The binder covers a largely helical surface of an archaeal polymerase beta nucleotidyltransferase domain-containing protein, where exposed hydrophobic side chains lie among charged and polar ones. All structures and changes in binding described here come from computation, not experiment.

Target sequence: MVEEKLKQRISHDFEFIKRQVQGIILFGSYADDSYTIRSDIDICLVAGGRSVKEIFNMFLAEAVTEKYDIKIFETLPLYMKAEILENSVIIWTDNEFELSYYLYKWRRLIEDQLIIRQKLTDEF

Starting binder: MIERIIEEIFDLVAEIAILEGIIMRLLDDIDDDDDDDPPPPIPRLDRVDARSDRLFRRLQRLQRQYFRLRRQQ

This is the structural model for those sequences.
Amino acid sequence: MVEEKLKQRISHDFEFIKRQVQGIILFGSYADDSYTIRSDIDICLVAGGRSVKEIFNMFLAEAVTEKYDIKIFETLPLYMKAEILENSVIIWTDNEFELSYYLYKWRRLIEDQLIIRQKLTDEF
Amino acid sequence: MIERIIEEIFDLVAEIAILEGIIMRLLDDIDDDDDDDPPPPIPRLDRVDARSDRLFRRLQRLQRQYFRLRRQQ
């Protein structure tokens, strides 16, 4: 379980970018309690339909803390998208229903492909 | 140079966005097309995703390089 204090700290630290993203997601070792004190906190920013370039421009131009490893969902390969969709914590969103639906669509699309591949493996 | 690194980051972001759009369209095609059991794997999806993954790994390296250079200031 991710502590509420950590969620609030992340939400506060990312205040500068909330108008440019649909959501802020914690994933990786801090989401599954496998972290160490020196681990970077893995953060995934969700653009939705917003500009990925502007999101990069904002956090590259702003002082980004050494504690955060920042990724943008729409730039991730399928295996990493799948990992985030299965094992992550939503820190902040401007619209909980819209973010949940967006992530559900990706989850469905990716899982359909994985199911197809598993059926082929079972035949051999 | 930091300026070249930022320029390359934006070029990679643009290229990845194109590849991710192709991936989304290919995934939509599977969803529409498959009453055939078992459906075959889609080699084009794997190739486009592999290319996207290589560009993503390069993007990550450039991000880390950028932040290292910023910290030295």

This 73-residue minibinder has two helices joined by a loop. Together they reach from target F56 and L60, across a central region around T75, L78 and K81, to the target helix bearing W106, Q113 and R117. Each variant is made from, and compared with, the best design so far.

What does I9P, in the binder's first helix, do to binding?

Result: It is expected to reduce affinity greatly and is dropped. Binder I9 rests against target F56 and L60, whereas the variant cannot be reliably placed on the target. Proline lacks a backbone amide hydrogen and probably disrupts the helix.

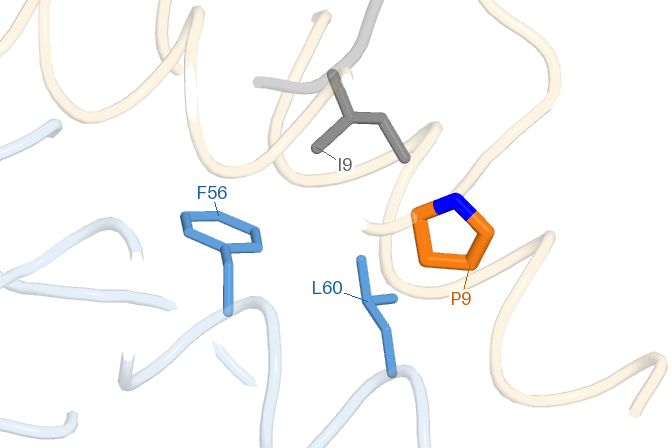
I9P is laid onto the earlier design's pose, with the old side chain gray, the new one orange and target F56 and L60 blue. Only one of the repeated predictions is pictured each time, with dashes for its possible hydrogen bonds; a bond that most other predictions lack is treated as absent in the text.

How does E20R, a charge reversal midway along the first helix, fare?

Result: Reduced affinity is expected, so glutamate stays. Binder E20 forms a salt bridge with target K81, which arginine cannot make, lying against target E74 instead. The bridge from binder D31 to target R108 also disappears.

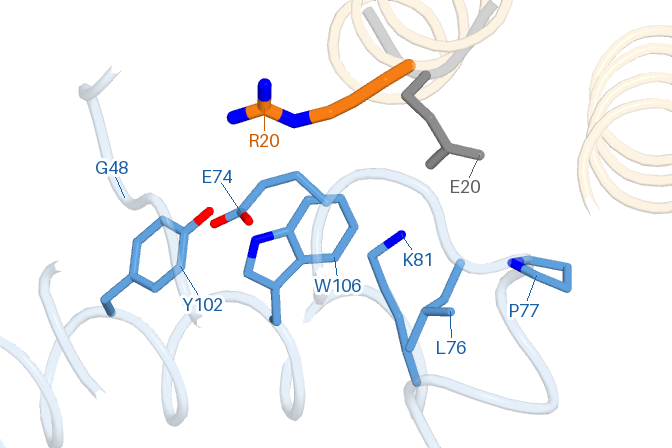
E20R is shown with target E74, K81 and W106.

What follows from P41I+D49W+Y66W, in the loop and second helix?

Result: This set is expected to reduce affinity sharply and is discarded. Originally, binder P41 touches target L120, while D49 and Y66 hydrogen-bond to the backbone of target L78 and L60, respectively. The variant yields no dependable bound structure, and no single substitution can be blamed.

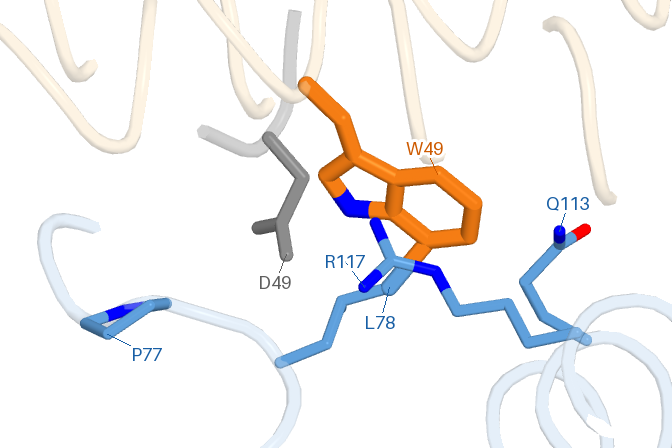
D49W appears beside target P77, L78, Q113 and R117.

Does I16L, an exchange of isomers in the first helix, matter?

Result: It is expected to enhance affinity greatly and is carried forward. Both side chains sit against target T75. Elsewhere, binder L27 gains target W106 and binder I30 gains Q113 and I116, while binder I9 loses target F56 and P39 loses I116. Leucine branches farther from the backbone and favors helices, so it may let this helix settle more comfortably.

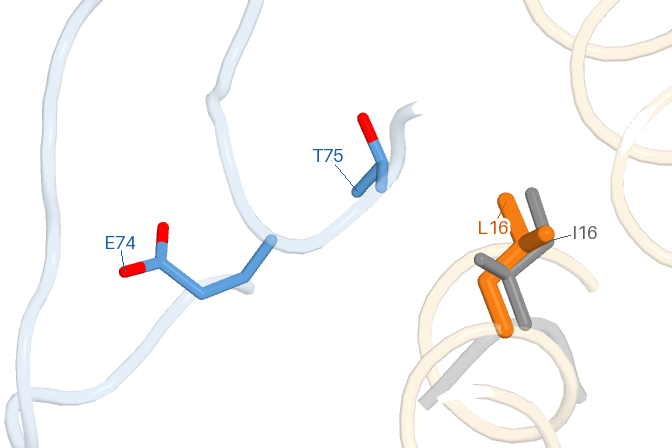
I16L is shown beside target E74 and T75.

What happens when E20M removes a charge from the first helix?

Result: A large reduction in affinity is expected, and the variant is rejected. Binder E20 touches target E74 and W106 and pairs with K81, but methionine retains only E74. Binder I23 also loses target L78. As with arginine, leaving K81 without its partner is a plausible cost.

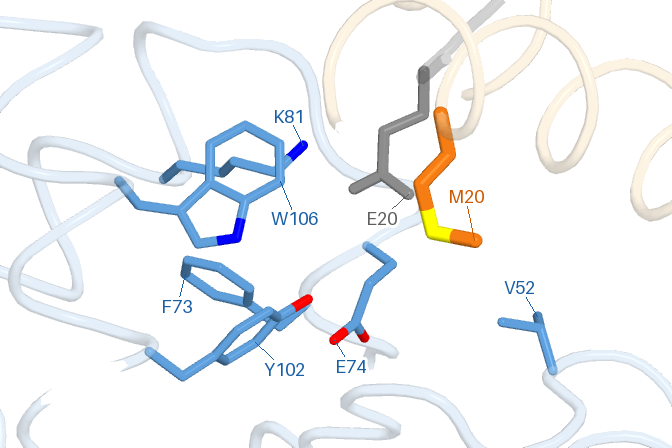
E20M appears among target E74, K81 and W106.

How does the binder respond to M1G+I9M+D28T, at its N-terminus and along its first helix?

Result: The combination is expected to enhance affinity, and all three substitutions are kept. Binder I9 by now touches only target L60, whereas M9 reaches F56 as well. Position 1 makes no lasting contact, and position 28 only grazes target L109, before and after. Flexible methionine may cover the hydrophobic patch better, though its contribution is not isolated.

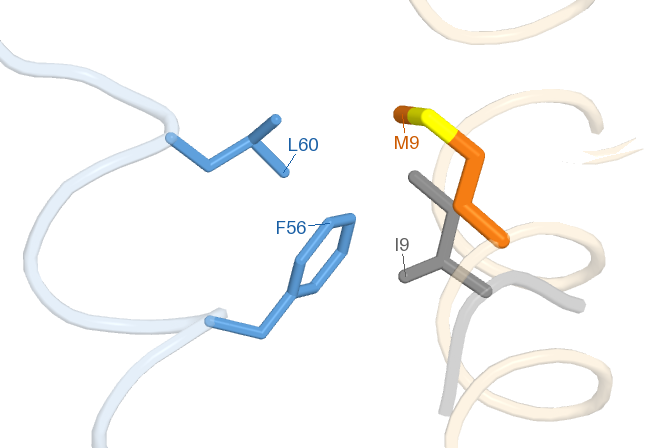
I9M is shown with target F56 and L60.

What is the effect of L27W+D49V+Y66V, spread over both helices?

Result: Affinity is expected to be reduced, so none is retained. Binder position 27 trades target W106 and Q113 for R108 and a hydrogen bond to D112, keeping L109. Valine at 49 cannot make aspartate's hydrogen bond to the target L78 backbone, and valine at 66 loses target L60. Any of these could contribute.

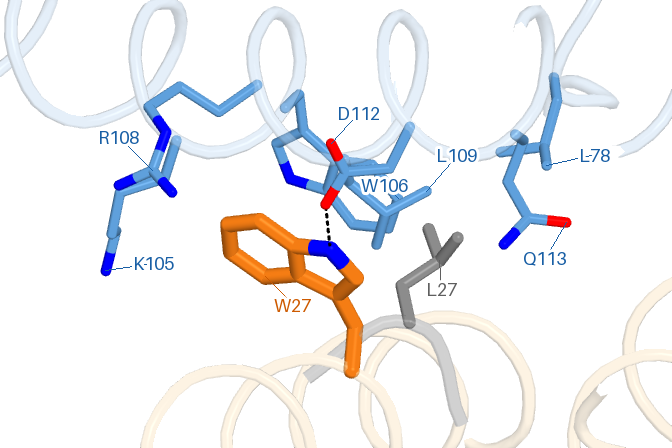
L27W appears with target W106, R108, L109, D112 and Q113.

Does L45I+D53N, in the second helix, shift the balance?

Result: Affinity is expected to stay about the same, and the pair is not adopted. Either residue at binder position 45 only skims the target. N53 keeps the aspartate's contact with target P77 and adds Y79, suggesting that the negative charge is dispensable here.

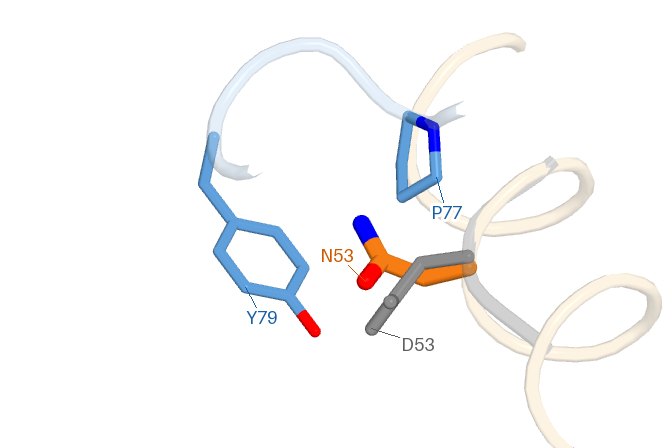
D53N is shown beside target P77 and Y79.

What does I30Y do near the end of the first helix?

Result: Little change in affinity is expected, so isoleucine remains. Binder I30 meets target Q113 and I116, while tyrosine meets only I116. This edge of the interface seems to accommodate either shape.

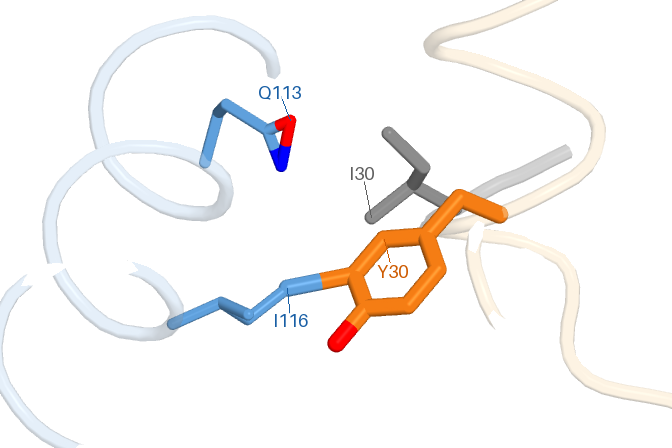
I30Y appears next to target Q113 and I116.

How does F67Y+R70L, late in the second helix, compare?

Result: It is expected to leave affinity essentially unchanged and is set aside. Binder Y67 keeps phenylalanine's contacts with target L60 and T65 and adds a hydrogen bond to the L60 backbone. Binder L70 gives up arginine's hydrogen bonds to that backbone and to T65. Gain and loss may cancel, or both may be minor.

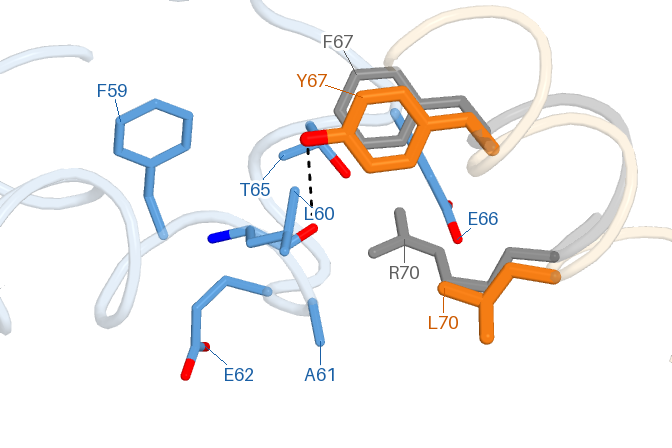
F67Y+R70L is shown with target L60, A61, E62 and T65.

What comes of F10L+D49S, which places a smaller side chain in each helix?

Result: Similar affinity is expected, and neither is kept. Binder position 10 exchanges target F56 for K53 while retaining N57. Binder S49 loses the hydrogen bond to the target L78 backbone and barely reaches that residue. The bond appears nonessential, although new contacts, such as binder A17 with target V52, may compensate.

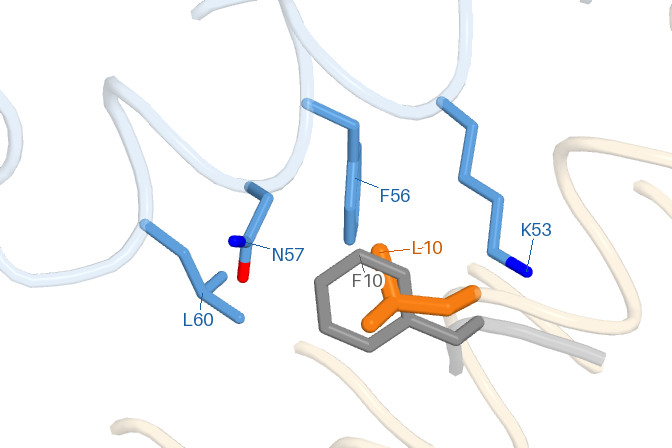
F10L appears among target K53, F56, N57 and L60.

Where does I6V+L16W+L59M, involving both helices, leave the design?

Result: The trio is expected to reduce affinity substantially and is discarded. Binder position 6 loses a faint contact with target L60, while positions 16 and 59 still meet target T75 and F56, respectively. However, the binder shifts, and its E20 loses both target W106 and the salt bridge to K81. Tryptophan's bulk is a likely cause, though it is not tested alone.

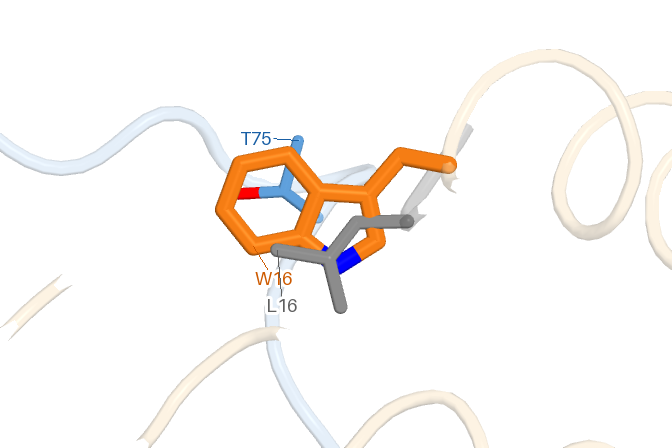
L16W is shown against target T75.

Does F10V+A14N, on neighboring turns of the first helix, alter binding?

Result: No appreciable change in affinity is expected, and the pair is left out. Binder V10 keeps target F56 and swaps N57 for K53. Binder A14 has no regular partner, and asparagine merely brushes target K53. An aromatic ring again seems optional at position 10.

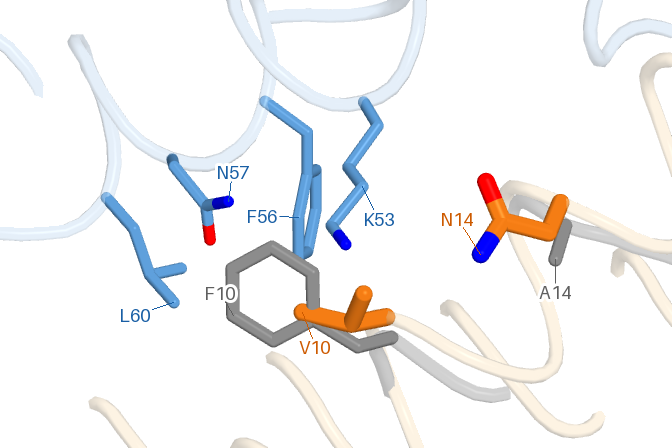
F10V+A14N appears with target K53, F56 and N57.

What if L16K puts a positive charge in the first helix?

Result: Affinity is expected to be greatly reduced, so leucine stays. Lysine still touches target T75 and even hydrogen-bonds to its backbone, but packing is lost between binder E20 and target K81, and between binder I30 and target I116. The new bond probably cannot repay the cost of partly burying a charge.

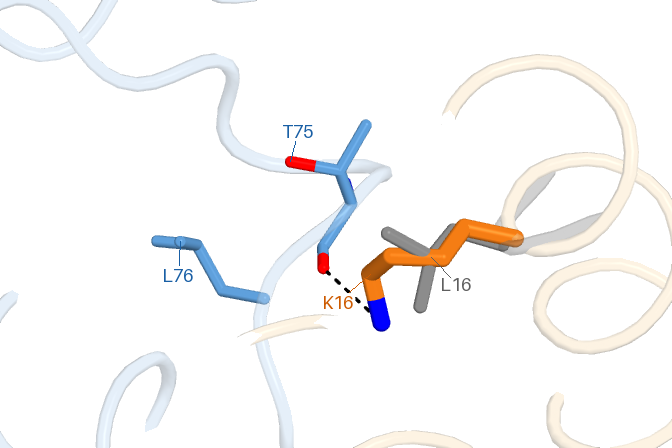
L16K is shown beside target T75 and L76.

How do the adjacent first-helix substitutions L16F+A17R perform?

Result: They are expected to reduce affinity severely and are rejected. Binder F16 remains on target T75. Binder A17 scarcely reaches target E74, whereas arginine lies against V52 and hydrogen-bonds to the backbone of G48 and R50. Despite these additions, binder E20 stops packing against target K81, and binder I30 loses I116. Crowding by either larger residue could be responsible.

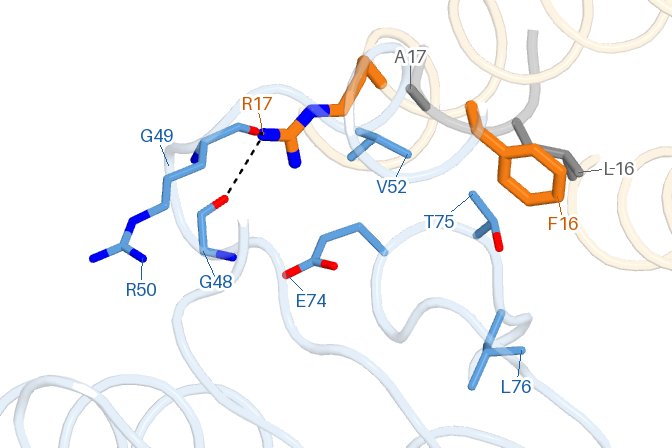
L16F+A17R appears with target G48, R50, V52 and T75.

What does I6L+D31W, at opposite ends of the first helix, bring?

Result: Expected affinity holds roughly level, and the variant is not taken up. Binder position 6 still only grazes target L60. Binder W31 gives up the salt bridge to target R108, but hydrogen-bonds to D112 and touches I116. Removing a negative charge near D112 may offset the lost bridge.

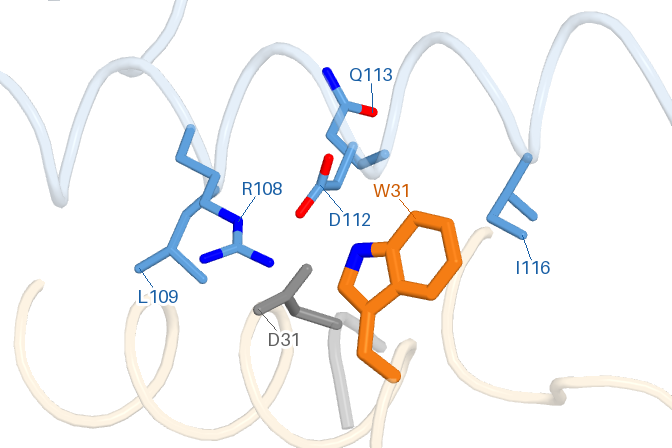
D31W is shown with target R108, D112 and I116.

What is the outcome of E20Q+R70M, which neutralizes a charge in each helix?

Result: Affinity is expected to remain much as it is, and neither is adopted. Binder Q20 replaces the salt bridge to target K81 with a hydrogen bond, keeps E74 and W106, and no longer sets a like charge beside E74. Binder M70 loses the hydrogen bonds to target L60 and T65. A neutral polar partner may therefore suffice for K81.

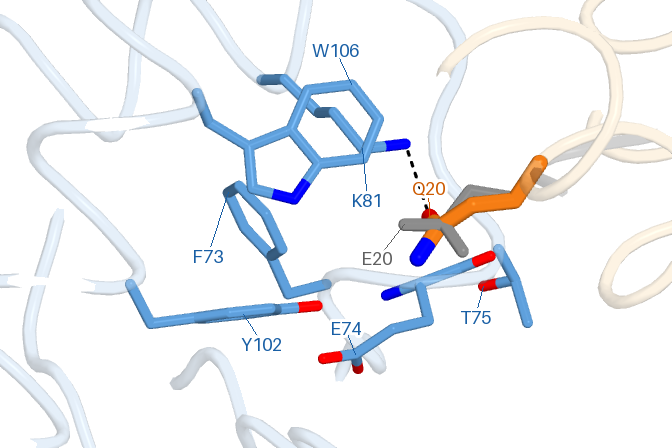
E20Q appears among target E74, K81 and W106.

How does E20D+D31S, shortening two side chains in the first helix, turn out?

Result: Enhanced affinity is expected, and both are kept. Binder D20 preserves the salt bridge to target K81 and the contacts with E74 and W106, without glutamate's close approach of like charges at E74. Binder S31 loses the bridge to target R108 but hydrogen-bonds to D112, formerly a like-charged neighbor. Less repulsion at either site could explain the gain.

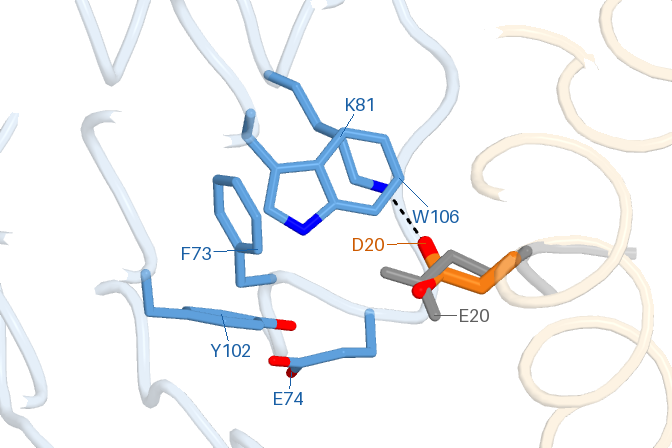
E20D is shown with target E74, K81 and W106.

The best design overall carries M1G+I9M+I16L+E20D+D28T+D31S and is predicted to bind far more strongly than the starting binder.

Final binder: GIERIIEEMFDLVAELAILDGIIMRLLTDISDDDDDDPPPPIPRLDRVDARSDRLFRRLQRLQRQYFRLRRQQ

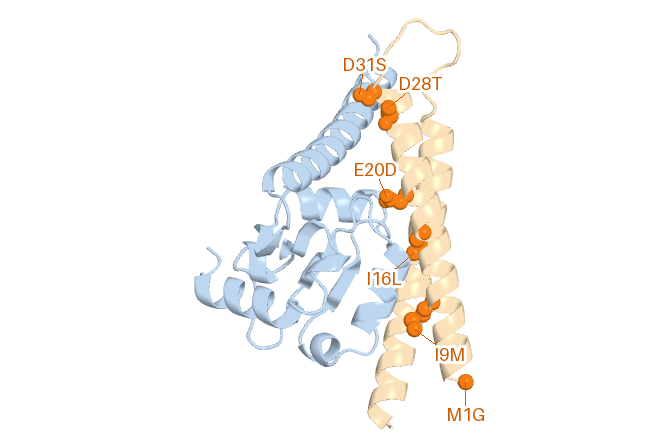
The final complex shows the target in pale blue and the binder in pale orange, with side chains that differ from the start as orange spheres.

Against this target, the predictions most clearly favor leucine at binder position 16, facing target T75, and a polar partner for target K81 at position 20. Aspartate fills that role in the best design, while glutamate and glutamine also appear workable. On either side, hydrophobic binder residues M9, F10 and V13 cover the target's F56 patch, and I23, M24 and L27 gather around target W106. Neutral S31 seems to suit the acidic target D112, though its benefit, like that of M9, is seen only in combination.

In the second helix, binder F56 lies against target L76, P77 and M80, and binder D46 pairs with target R117, but neither is tested by substitution. Binder positions 10, 30, 45, 53, 67 and 70 appear to tolerate the replacements tried. The predictions argue against proline at 9, lysine and probably large aromatics at 16, and side chains at 20 that abandon target K81. Extra hydrogen bonds do not seem to make up for a poor fit at this center.